Antibody variants against elongation factor P

Our target is elongation factor P from Deinococcus deserti: MISVTELRNGTKVEMDGGLWECLDYSHLKMGRGGAKVVTKFRNMETGSIVDRTFNSGEKLQDIYVEGKKMQYLYKDGADFMFMDMDTFEQVILPPSLVGDAAKFMKENTEVEVAMYGEKALTITLPNQVILKIVETDPGVRGDTVSGGTKPAKLETGAVVQVPLFVEQDTNVKVDTRTGQYLSRA

Our starting antibody Fv, with heavy (HC) and light (LC) chains each numbered sequentially, is: VH: QVQLVQSGAEVKKPGASVKVSCKASGYTFTDDDINWMRQAPGQGLEWMGWIDPKNGETTYADKFQGRVTFTLDTSISTAYMELSRLRSDDTAVYYCARENKKSSPPAFDKWGQGTLVTVSS VL: DVVMTQSPLSLPVTLGQPASISCRSSQSLQEYPGFTFLHWYLQKPGQSPQLLIYLASRRFWGVPDRFSGSGSGTDFTLKISRVEAEDVGVYYCMQSSEAPFTFGQGTKLEIK

Backbone model:
Amino acid sequence: MISVTELRNGTKVEMDGGLWECLDYSHLKMGRGGAKVVTKFRNMETGSIVDRTFNSGEKLQDIYVEGKKMQYLYKDGADFMFMDMDTFEQVILPPSLVGDAAKFMKENTEVEVAMYGEKALTITLPNQVILKIVETDPGVRGDTVSGGTKPAKLETGAVVQVPLFVEQDTNVKVDTRTGQYLSRA
Amino acid sequence: QVQLVQSGAEVKKPGASVKVSCKASGYTFTDDDINWMRQAPGQGLEWMGWIDPKNGETTYADKFQGRVTFTLDTSISTAYMELSRLRSDDTAVYYCARENKKSSPPAFDKWGQGTLVTVSS
Amino acid sequence: DVVMTQSPLSLPVTLGQPASISCRSSQSLQEYPGFTFLHWYLQKPGQSPQLLIYLASRRFWGVPDRFSGSGSGTDFTLKISRVEAEDVGVYYCMQSSEAPFTFGQGTKLEIK
Repeated sequence: MISVTELRNGTKVEMDGGLWECLDYSHLKMGRGGAKVVTKFRNMETGSIVDRTFNSGEKLQDIYVEGKKMQYLYKDGADFMFMDMDTFEQVILPPSLVGDAAKFMKENTEVEVAMYGEKALTITLPNQVILKIVETDPGVRGDTVSGGTKPAKLETGAVVQVPLFVEQDTNVKVDTRTGQYLSRA
Repeated sequence: QVQLVQSGAEVKKPGASVKVSCKASGYTFTDDDINWMRQAPGQGLEWMGWIDPKNGETTYADKFQGRVTFTLDTSISTAYMELSRLRSDDTAVYYCARENKKSSPPAFDKWGQGTLVTVSS
Repeated sequence: DVVMTQSPLSLPVTLGQPASISCRSSQSLQEYPGFTFLHWYLQKPGQSPQLLIYLASRRFWGVPDRFSGSGSGTDFTLKISRVEAEDVGVYYCMQSSEAPFTFGQGTKLEIK
């Protein structure tokens, strides 16, 4: 339990039947000894953002969320199999948790999983990954026209736009947050 | 479905007291603060203070300190405002309002219909 | 106390035309990045006030998108892109950055 006056950016709490992270806060003075704390929280499970106001005498149940390093092993049916890099135990993560990360996640990719006890809340890829192009149109030799792009299919099945000079079987660096080509690797 | 229903109009003489009720429905009464405002005829709005229904804590605007008292009856989801030693310049419409701490803080998202209090000799 | 000053105090508007109401505070309403404690209410004739905009720019549930709020620090504006007959009434800004909470004088909007 913590006092609402102890909230800081990054403080994690259980409230209103959910798990929440404090994004912003402000203290409003309401005369002697009284205050209001206006906050912005993100639901750690849904990503929804809400505002909440507390009177300074209120308390919240703080929680501990652990970042665990895991390695993607393989897909088993709809589920994704990972290995905990500290214990080497295998962990099943559902497709709802993995989401769009699967677009840029090949076998042996290391990720960080936010854990509340045994419950996985979120998965974070490295900001950049190196993936091989398995299909794209041939590169244009001698073309000096800049700014053009073409679709390229990655080994993960995702499609990204690449410069015209990039060829099939090229390893490329991709930004996992935007899904954009960054460079050849 | 959220409603705040106030008691009826009152006529008082200088020096008397008035007690205005504000009955809440459609939400959990103890979740949100009740604020009190008044509006003199043809004038703007004036904040009087608030009460936290969870624990009964109050904050009064300095102008009303010593003359106003906020109270509760949580068994019937009702807040009260009592103003004593009335003067003719206390003639106003008195409002209760909900400060919704979960959806629109720190603004007043629901207001009672108002209670006219007339103070005349 | 924080003084809230509205202008204009009277605003006659032709139906279908835009309207703009200014509100100025005697001190900044911004205590921490991301929060601006300025709110707008409409009091229609014979009714109690209703919330339009909170935290300077956020439209309250059910408020038409022709209403918008903007501003920061000490200077704030409520805009109506196209005035309708139902918009008639008195508009108030309110600060809640510190007690006592204080309101502007009101702006009476009327159709010409």

Every structure and every effect on binding described here is predicted by computation, not measured.

1. We begin with arginine in place of HC Glu99 and valine in place of LC Leu55, a pair predicted to destabilize the complex severely. In the starting design, HC Glu99 forms a salt bridge with target Lys36, while LC Leu55 only grazes target Asp51. The variant cannot be placed reliably on the target, so its contacts are unknown. Putting a positive charge opposite a lysine is a likely cause, though the mutations are not separated. The starting design remains the template, the best design so far, on which each round builds.

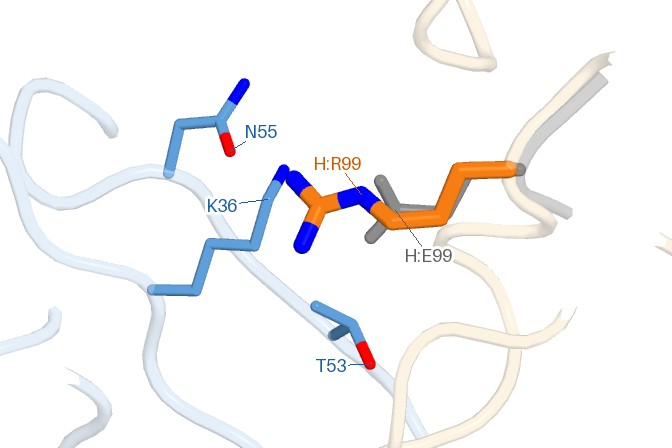
Arginine in place of HC Glu99, overlaid on the earlier pose near target Lys36, Thr53 and Asn55, with the old side chain gray, the new one orange and target residues blue. Only one of the repeated predictions is pictured each time, with dashes for its possible hydrogen bonds; some don't hold up in repeat predictions, and the text doesn't count them.

2. Next come lysine in place of LC Glu31 and serine in place of LC Tyr32, which together are predicted to boost binding. Both sit in CDR-L1. The glutamate only brushes target Ser26, His27 and Leu28, whereas the lysine rests against Leu28, plausibly through its long hydrocarbon stem. The tyrosine lies against target Tyr25 and Ser26; the smaller serine instead hydrogen-bonds to Asp24 and Ser26. The backbone of LC Gly34 also gains a bond to target Asp24. We carry both mutations forward.

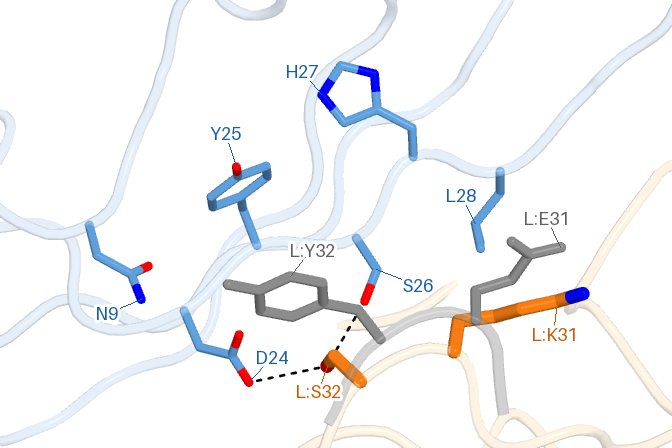
Lysine in place of LC Glu31 and serine in place of LC Tyr32, beside target Asp24 through Leu28.

3. With serine in place of HC Glu99, binding is predicted to diminish. The glutamate, in CDR-H3, both lies against target Lys36 and pairs with its charge, while the short, neutral serine makes no lasting contact. A salt bridge between HC Lys54 and target Glu58 also disappears. This single mutation supports the idea that the target lysine favors an acidic partner here, and the template keeps its glutamate.

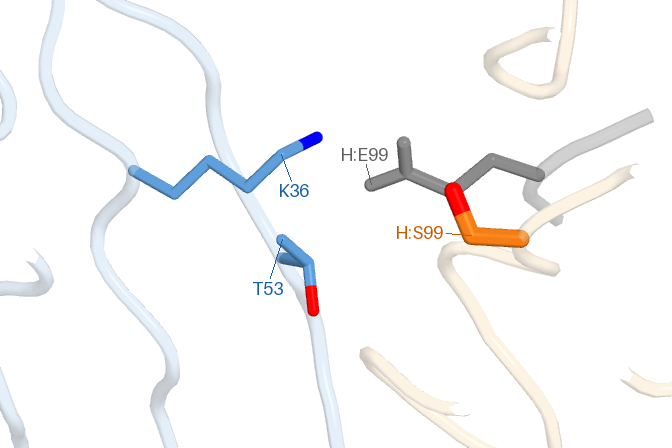
Serine in place of HC Glu99, with target Lys36 and Thr53.

4. This round puts leucine in place of HC Asp52 and isoleucine in place of LC Ser96, and it is predicted to diminish binding sharply. In CDR-H2, the aspartate hydrogen-bonds to target Asn55, which leucine can only lean against. HC Asp33 and HC Trp50 lose their hold on that asparagine too. In CDR-L3, the isoleucine, like the serine, hardly reaches the target. Disruption around target Asn55 is the likelier explanation, although neither mutation is tested alone. We keep neither.

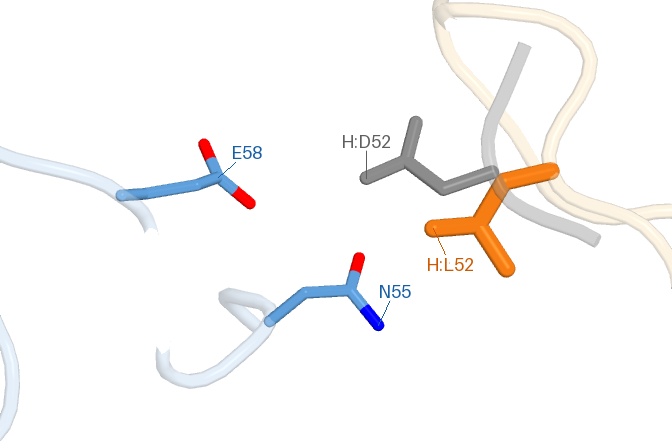
Leucine in place of HC Asp52, with target Asn55 and Glu58.

5. Asparagine in place of HC Lys101 is predicted to destabilize the complex. Either residue at this CDR-H3 position sits against target Thr53 and bonds to it backbone to backbone. Asparagine, however, loses the lysine's salt bridge to target Glu58 and its backbone hydrogen bond to target Arg52. Backbone pairing apparently does only part of the job, with a long, positive side chain adding to it. The template stands.

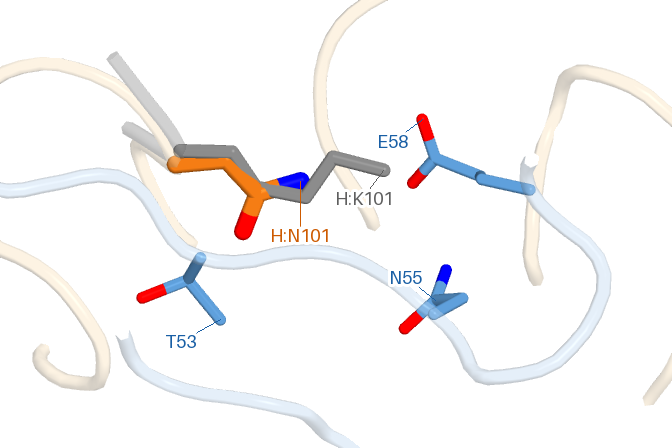
Asparagine in place of HC Lys101, with target Thr53, Asn55 and Glu58.

6. Now we take serine in place of LC Gly34, which is predicted to stabilize the complex. Glycine offers target Asp24 only a backbone hydrogen bond. Serine preserves that bond, nestles against the aspartate, and adds hydrogen bonds to target Asp24 and Lys40. A small hydroxyl group can both donate and accept such bonds, which probably suits this charged patch. The serine joins the template.

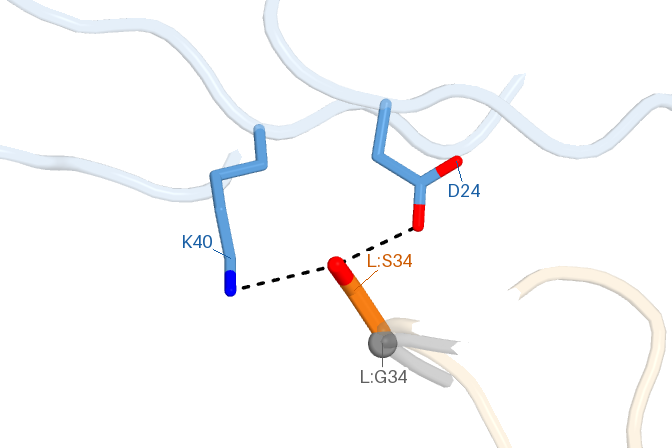
Serine in place of LC Gly34, with target Asp24 and Lys40.

7. Glutamine in place of HC Pro105, together with arginine in place of LC Pro33, leaves predicted binding about where it is. In CDR-H3, the proline's contact with target Val38 gives way to the glutamine's contact with target Thr53. In CDR-L1, a glancing approach to target Asp24 becomes a backbone hydrogen bond, while LC Phe35 loses contact with that aspartate. These exchanges may simply balance, and the template retains both prolines.

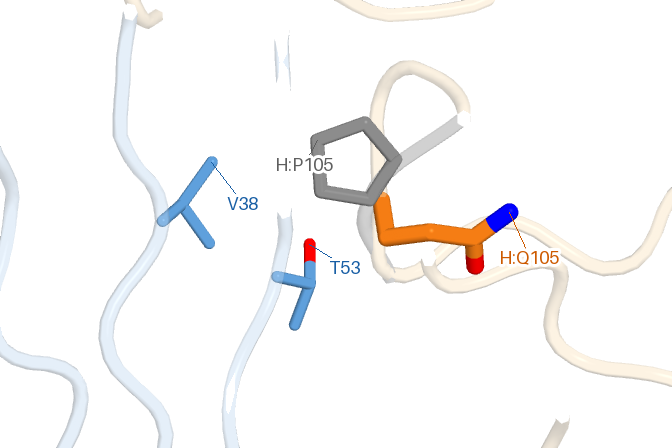
Glutamine in place of HC Pro105, with target Val38 and Thr53.

8. Histidine in place of HC Lys102 and methionine in place of HC Pro106 are jointly predicted to boost binding. The lysine scarcely meets target Asp51 and Arg52, whereas histidine settles against Arg52, perhaps helped by being mostly uncharged. Methionine keeps the proline's contacts with target Leu28 and Val38 and extends to Lys36. A flexible, nonpolar chain seems well suited to those hydrocarbon surfaces, though this round cannot divide the credit. Both mutations enter the template.

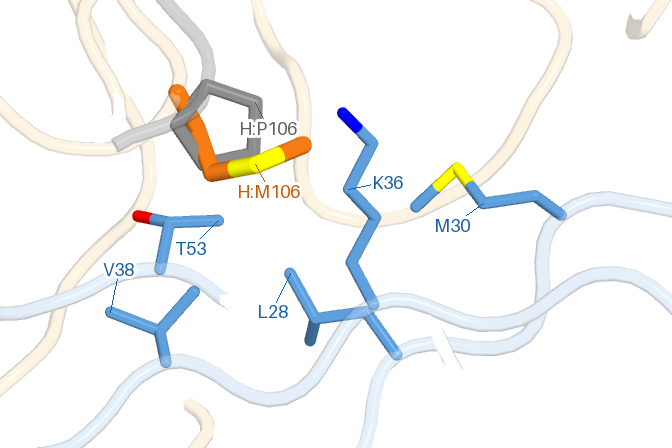
Methionine in place of HC Pro106, with target Leu28, Met30, Lys36, Val38 and Thr53.

9. With serine in place of HC Lys101 and proline in place of HC Met106, the complex is predicted to be destabilized. Serine keeps the backbone pairing with target Thr53 but, like asparagine earlier, loses the links to target Glu58 and Arg52. Proline touches target Val38 and Thr53, without the methionine's reach to Leu28 and Lys36. Either loss could contribute, and the template stays as it is.

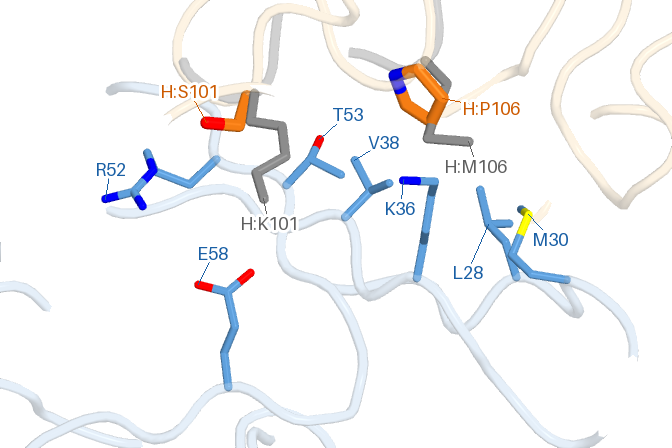
Serine in place of HC Lys101 and proline in place of HC Met106, with target residues including Leu28, Val38, Thr53 and Glu58.

10. Here we have serine in place of HC Met106 and glutamate in place of LC Lys31, a combination predicted to diminish binding. The methionine and lysine both sit against target Leu28, and their replacements only skim it. The methionine's close fit with target Lys36 and Val38 goes as well, as does the bond from LC Ser32 to target Ser26. We can infer that covering this largely nonpolar patch matters, without knowing which mutation costs more. Neither is carried forward.

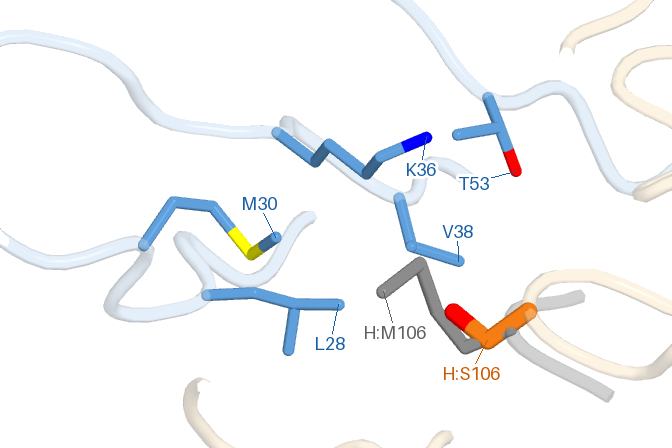
Serine in place of HC Met106, with target residues including Leu28, Lys36 and Val38.

11. Glycine in place of HC Pro105 and glycine in place of LC Ser34 are together predicted to destabilize the complex. The HC glycine gives up the proline's contacts with target Val38 and Asp51 and merely grazes Thr53. The LC glycine retains only the backbone bond to target Asp24, and nearby LC Ser32 loses its hydrogen bonds. This agrees with round 6, and added loop flexibility may also contribute. The template is unchanged.

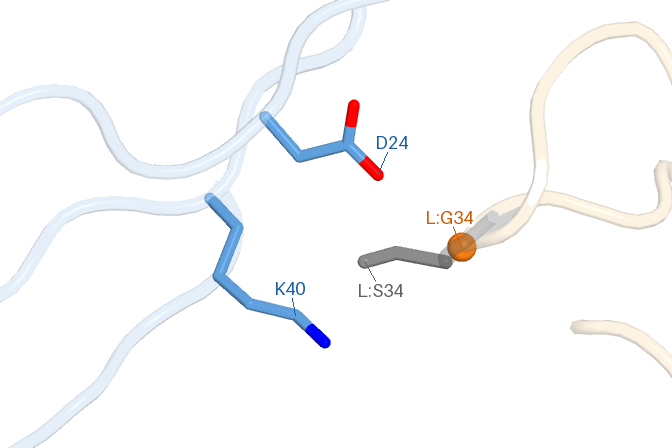
Glycine in place of LC Ser34, with target Asp24 and Lys40.

12. Histidine in place of LC Pro33 is predicted to make little difference to binding. Both residues only brush target Asp24, and no other contacts shift. Taken with the arginine in round 7, this suggests a tolerant position whose side chain does little at the interface. We keep the proline.

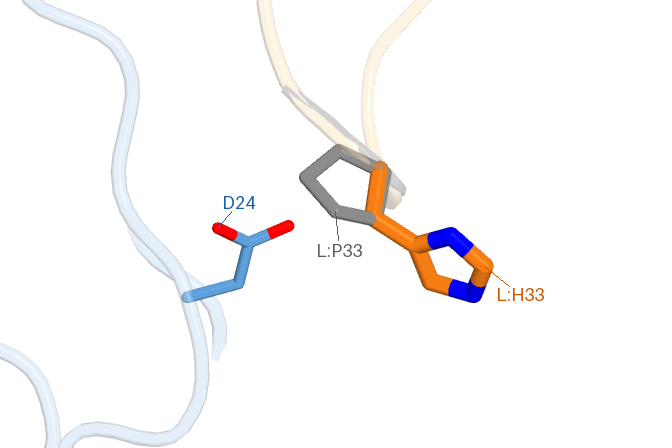
Histidine in place of LC Pro33, with target Asp24.

13. With arginine in place of HC Lys101 and glutamine in place of HC His102, predicted binding holds roughly steady. Arginine preserves the pairing with target Thr53 and the salt bridge to target Glu58, though the backbone bond to target Arg52 is lost. Glutamine lies against that target arginine, as histidine does, and adds a hydrogen bond to it. Compared with asparagine and serine at HC position 101, this points to positive charge as the useful feature. The template stays.

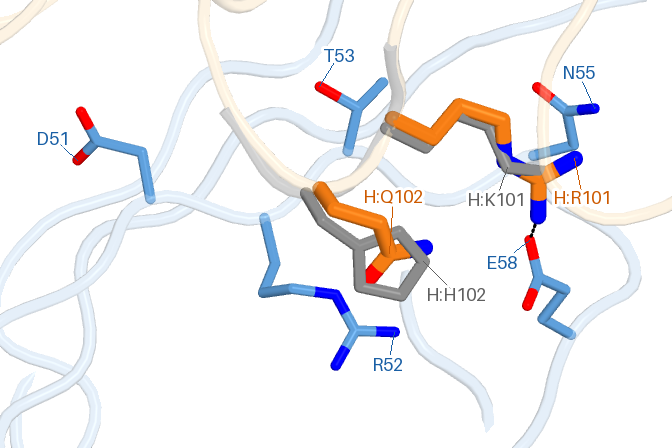
Arginine in place of HC Lys101 and glutamine in place of HC His102, with target residues including Arg52, Thr53 and Glu58.

14. We turn to leucine in place of HC Asp33 and phenylalanine in place of HC Met106, which are predicted to destabilize the complex greatly. The CDR-H1 aspartate forms a salt bridge with target Lys36 and a hydrogen bond with target Asn55; leucine supplies neither. The salt bridges of HC Glu99 and HC Lys101 also break, although HC Asp52 picks up target Lys36. Phenylalanine keeps the methionine's partners and adds target Met30. The damaged polar network is the likelier cause, but the bulky ring may share the blame. Both mutations are set aside.

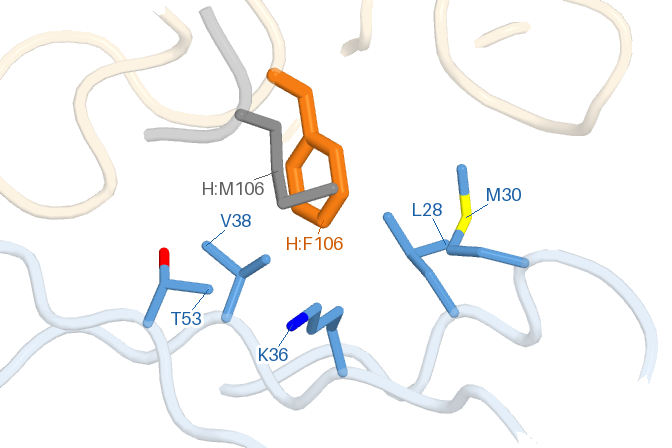
Phenylalanine in place of HC Met106, with target Leu28, Met30, Lys36, Val38 and Thr53.

15. Histidine in place of LC Arg58 is predicted neither to boost nor to diminish binding appreciably. This CDR-L2 arginine forms a salt bridge with target Asp51 but also sits near the like charge of target Lys40. Histidine makes no persistent contact, and LC Ser34 loses its bond to that lysine. Lost attraction and relieved repulsion may roughly cancel. The template keeps the arginine.

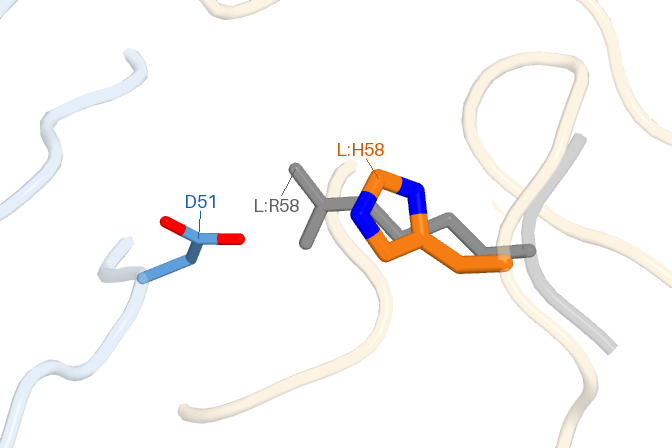
Histidine in place of LC Arg58, with target Asp51.

The best design overall is the template from round 8, carrying LC Lys31, LC Ser32, LC Ser34, HC His102 and HC Met106. It is predicted to bind far better than the starting design, with moderate confidence in the modelled interface. Its sequence is: VH: QVQLVQSGAEVKKPGASVKVSCKASGYTFTDDDINWMRQAPGQGLEWMGWIDPKNGETTYADKFQGRVTFTLDTSISTAYMELSRLRSDDTAVYYCARENKHSSPMAFDKWGQGTLVTVSS VL: DVVMTQSPLSLPVTLGQPASISCRSSQSLQKSPSFTFLHWYLQKPGQSPQLLIYLASRRFWGVPDRFSGSGSGTDFTLKISRVEAEDVGVYYCMQSSEAPFTFGQGTKLEIK

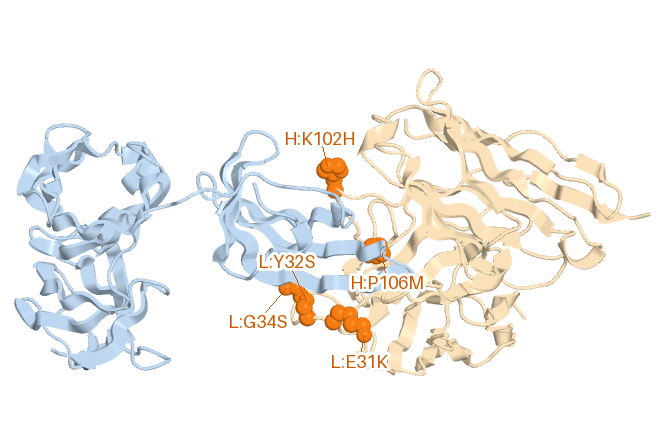
The whole final complex, with the target pale blue, the binder pale orange and side chains that differ from the start as orange spheres.

So what does this target want from a binder? The predictions favor acidic side chains around target Lys36 and Asn55, supplied by HC Asp33, HC Asp52 and HC Glu99, with HC Trp50 alongside. At HC position 101 they favor lysine or arginine, which reaches target Glu58 while the backbone pairs with target Thr53. Near target Asp24 and Ser26, they favor small hydrogen-bonding residues, LC Ser32 and LC Ser34.

Over target Leu28, Met30 and Val38, the favored design offers nonpolar surface from HC Pro105, HC Met106, LC Phe35, LC Phe37, LC Ala99, LC Phe101 and probably the stem of LC Lys31. The LC phenylalanines and alanine, like HC Trp50, are never varied, so their roles rest on modelled contacts alone. LC positions 33 and 58 appear to leave some freedom.

The predictions argue against neutral or positive replacements in the acidic cluster, against removing the charge at HC position 101, and against trimming the side chains that cover target Leu28 and Val38.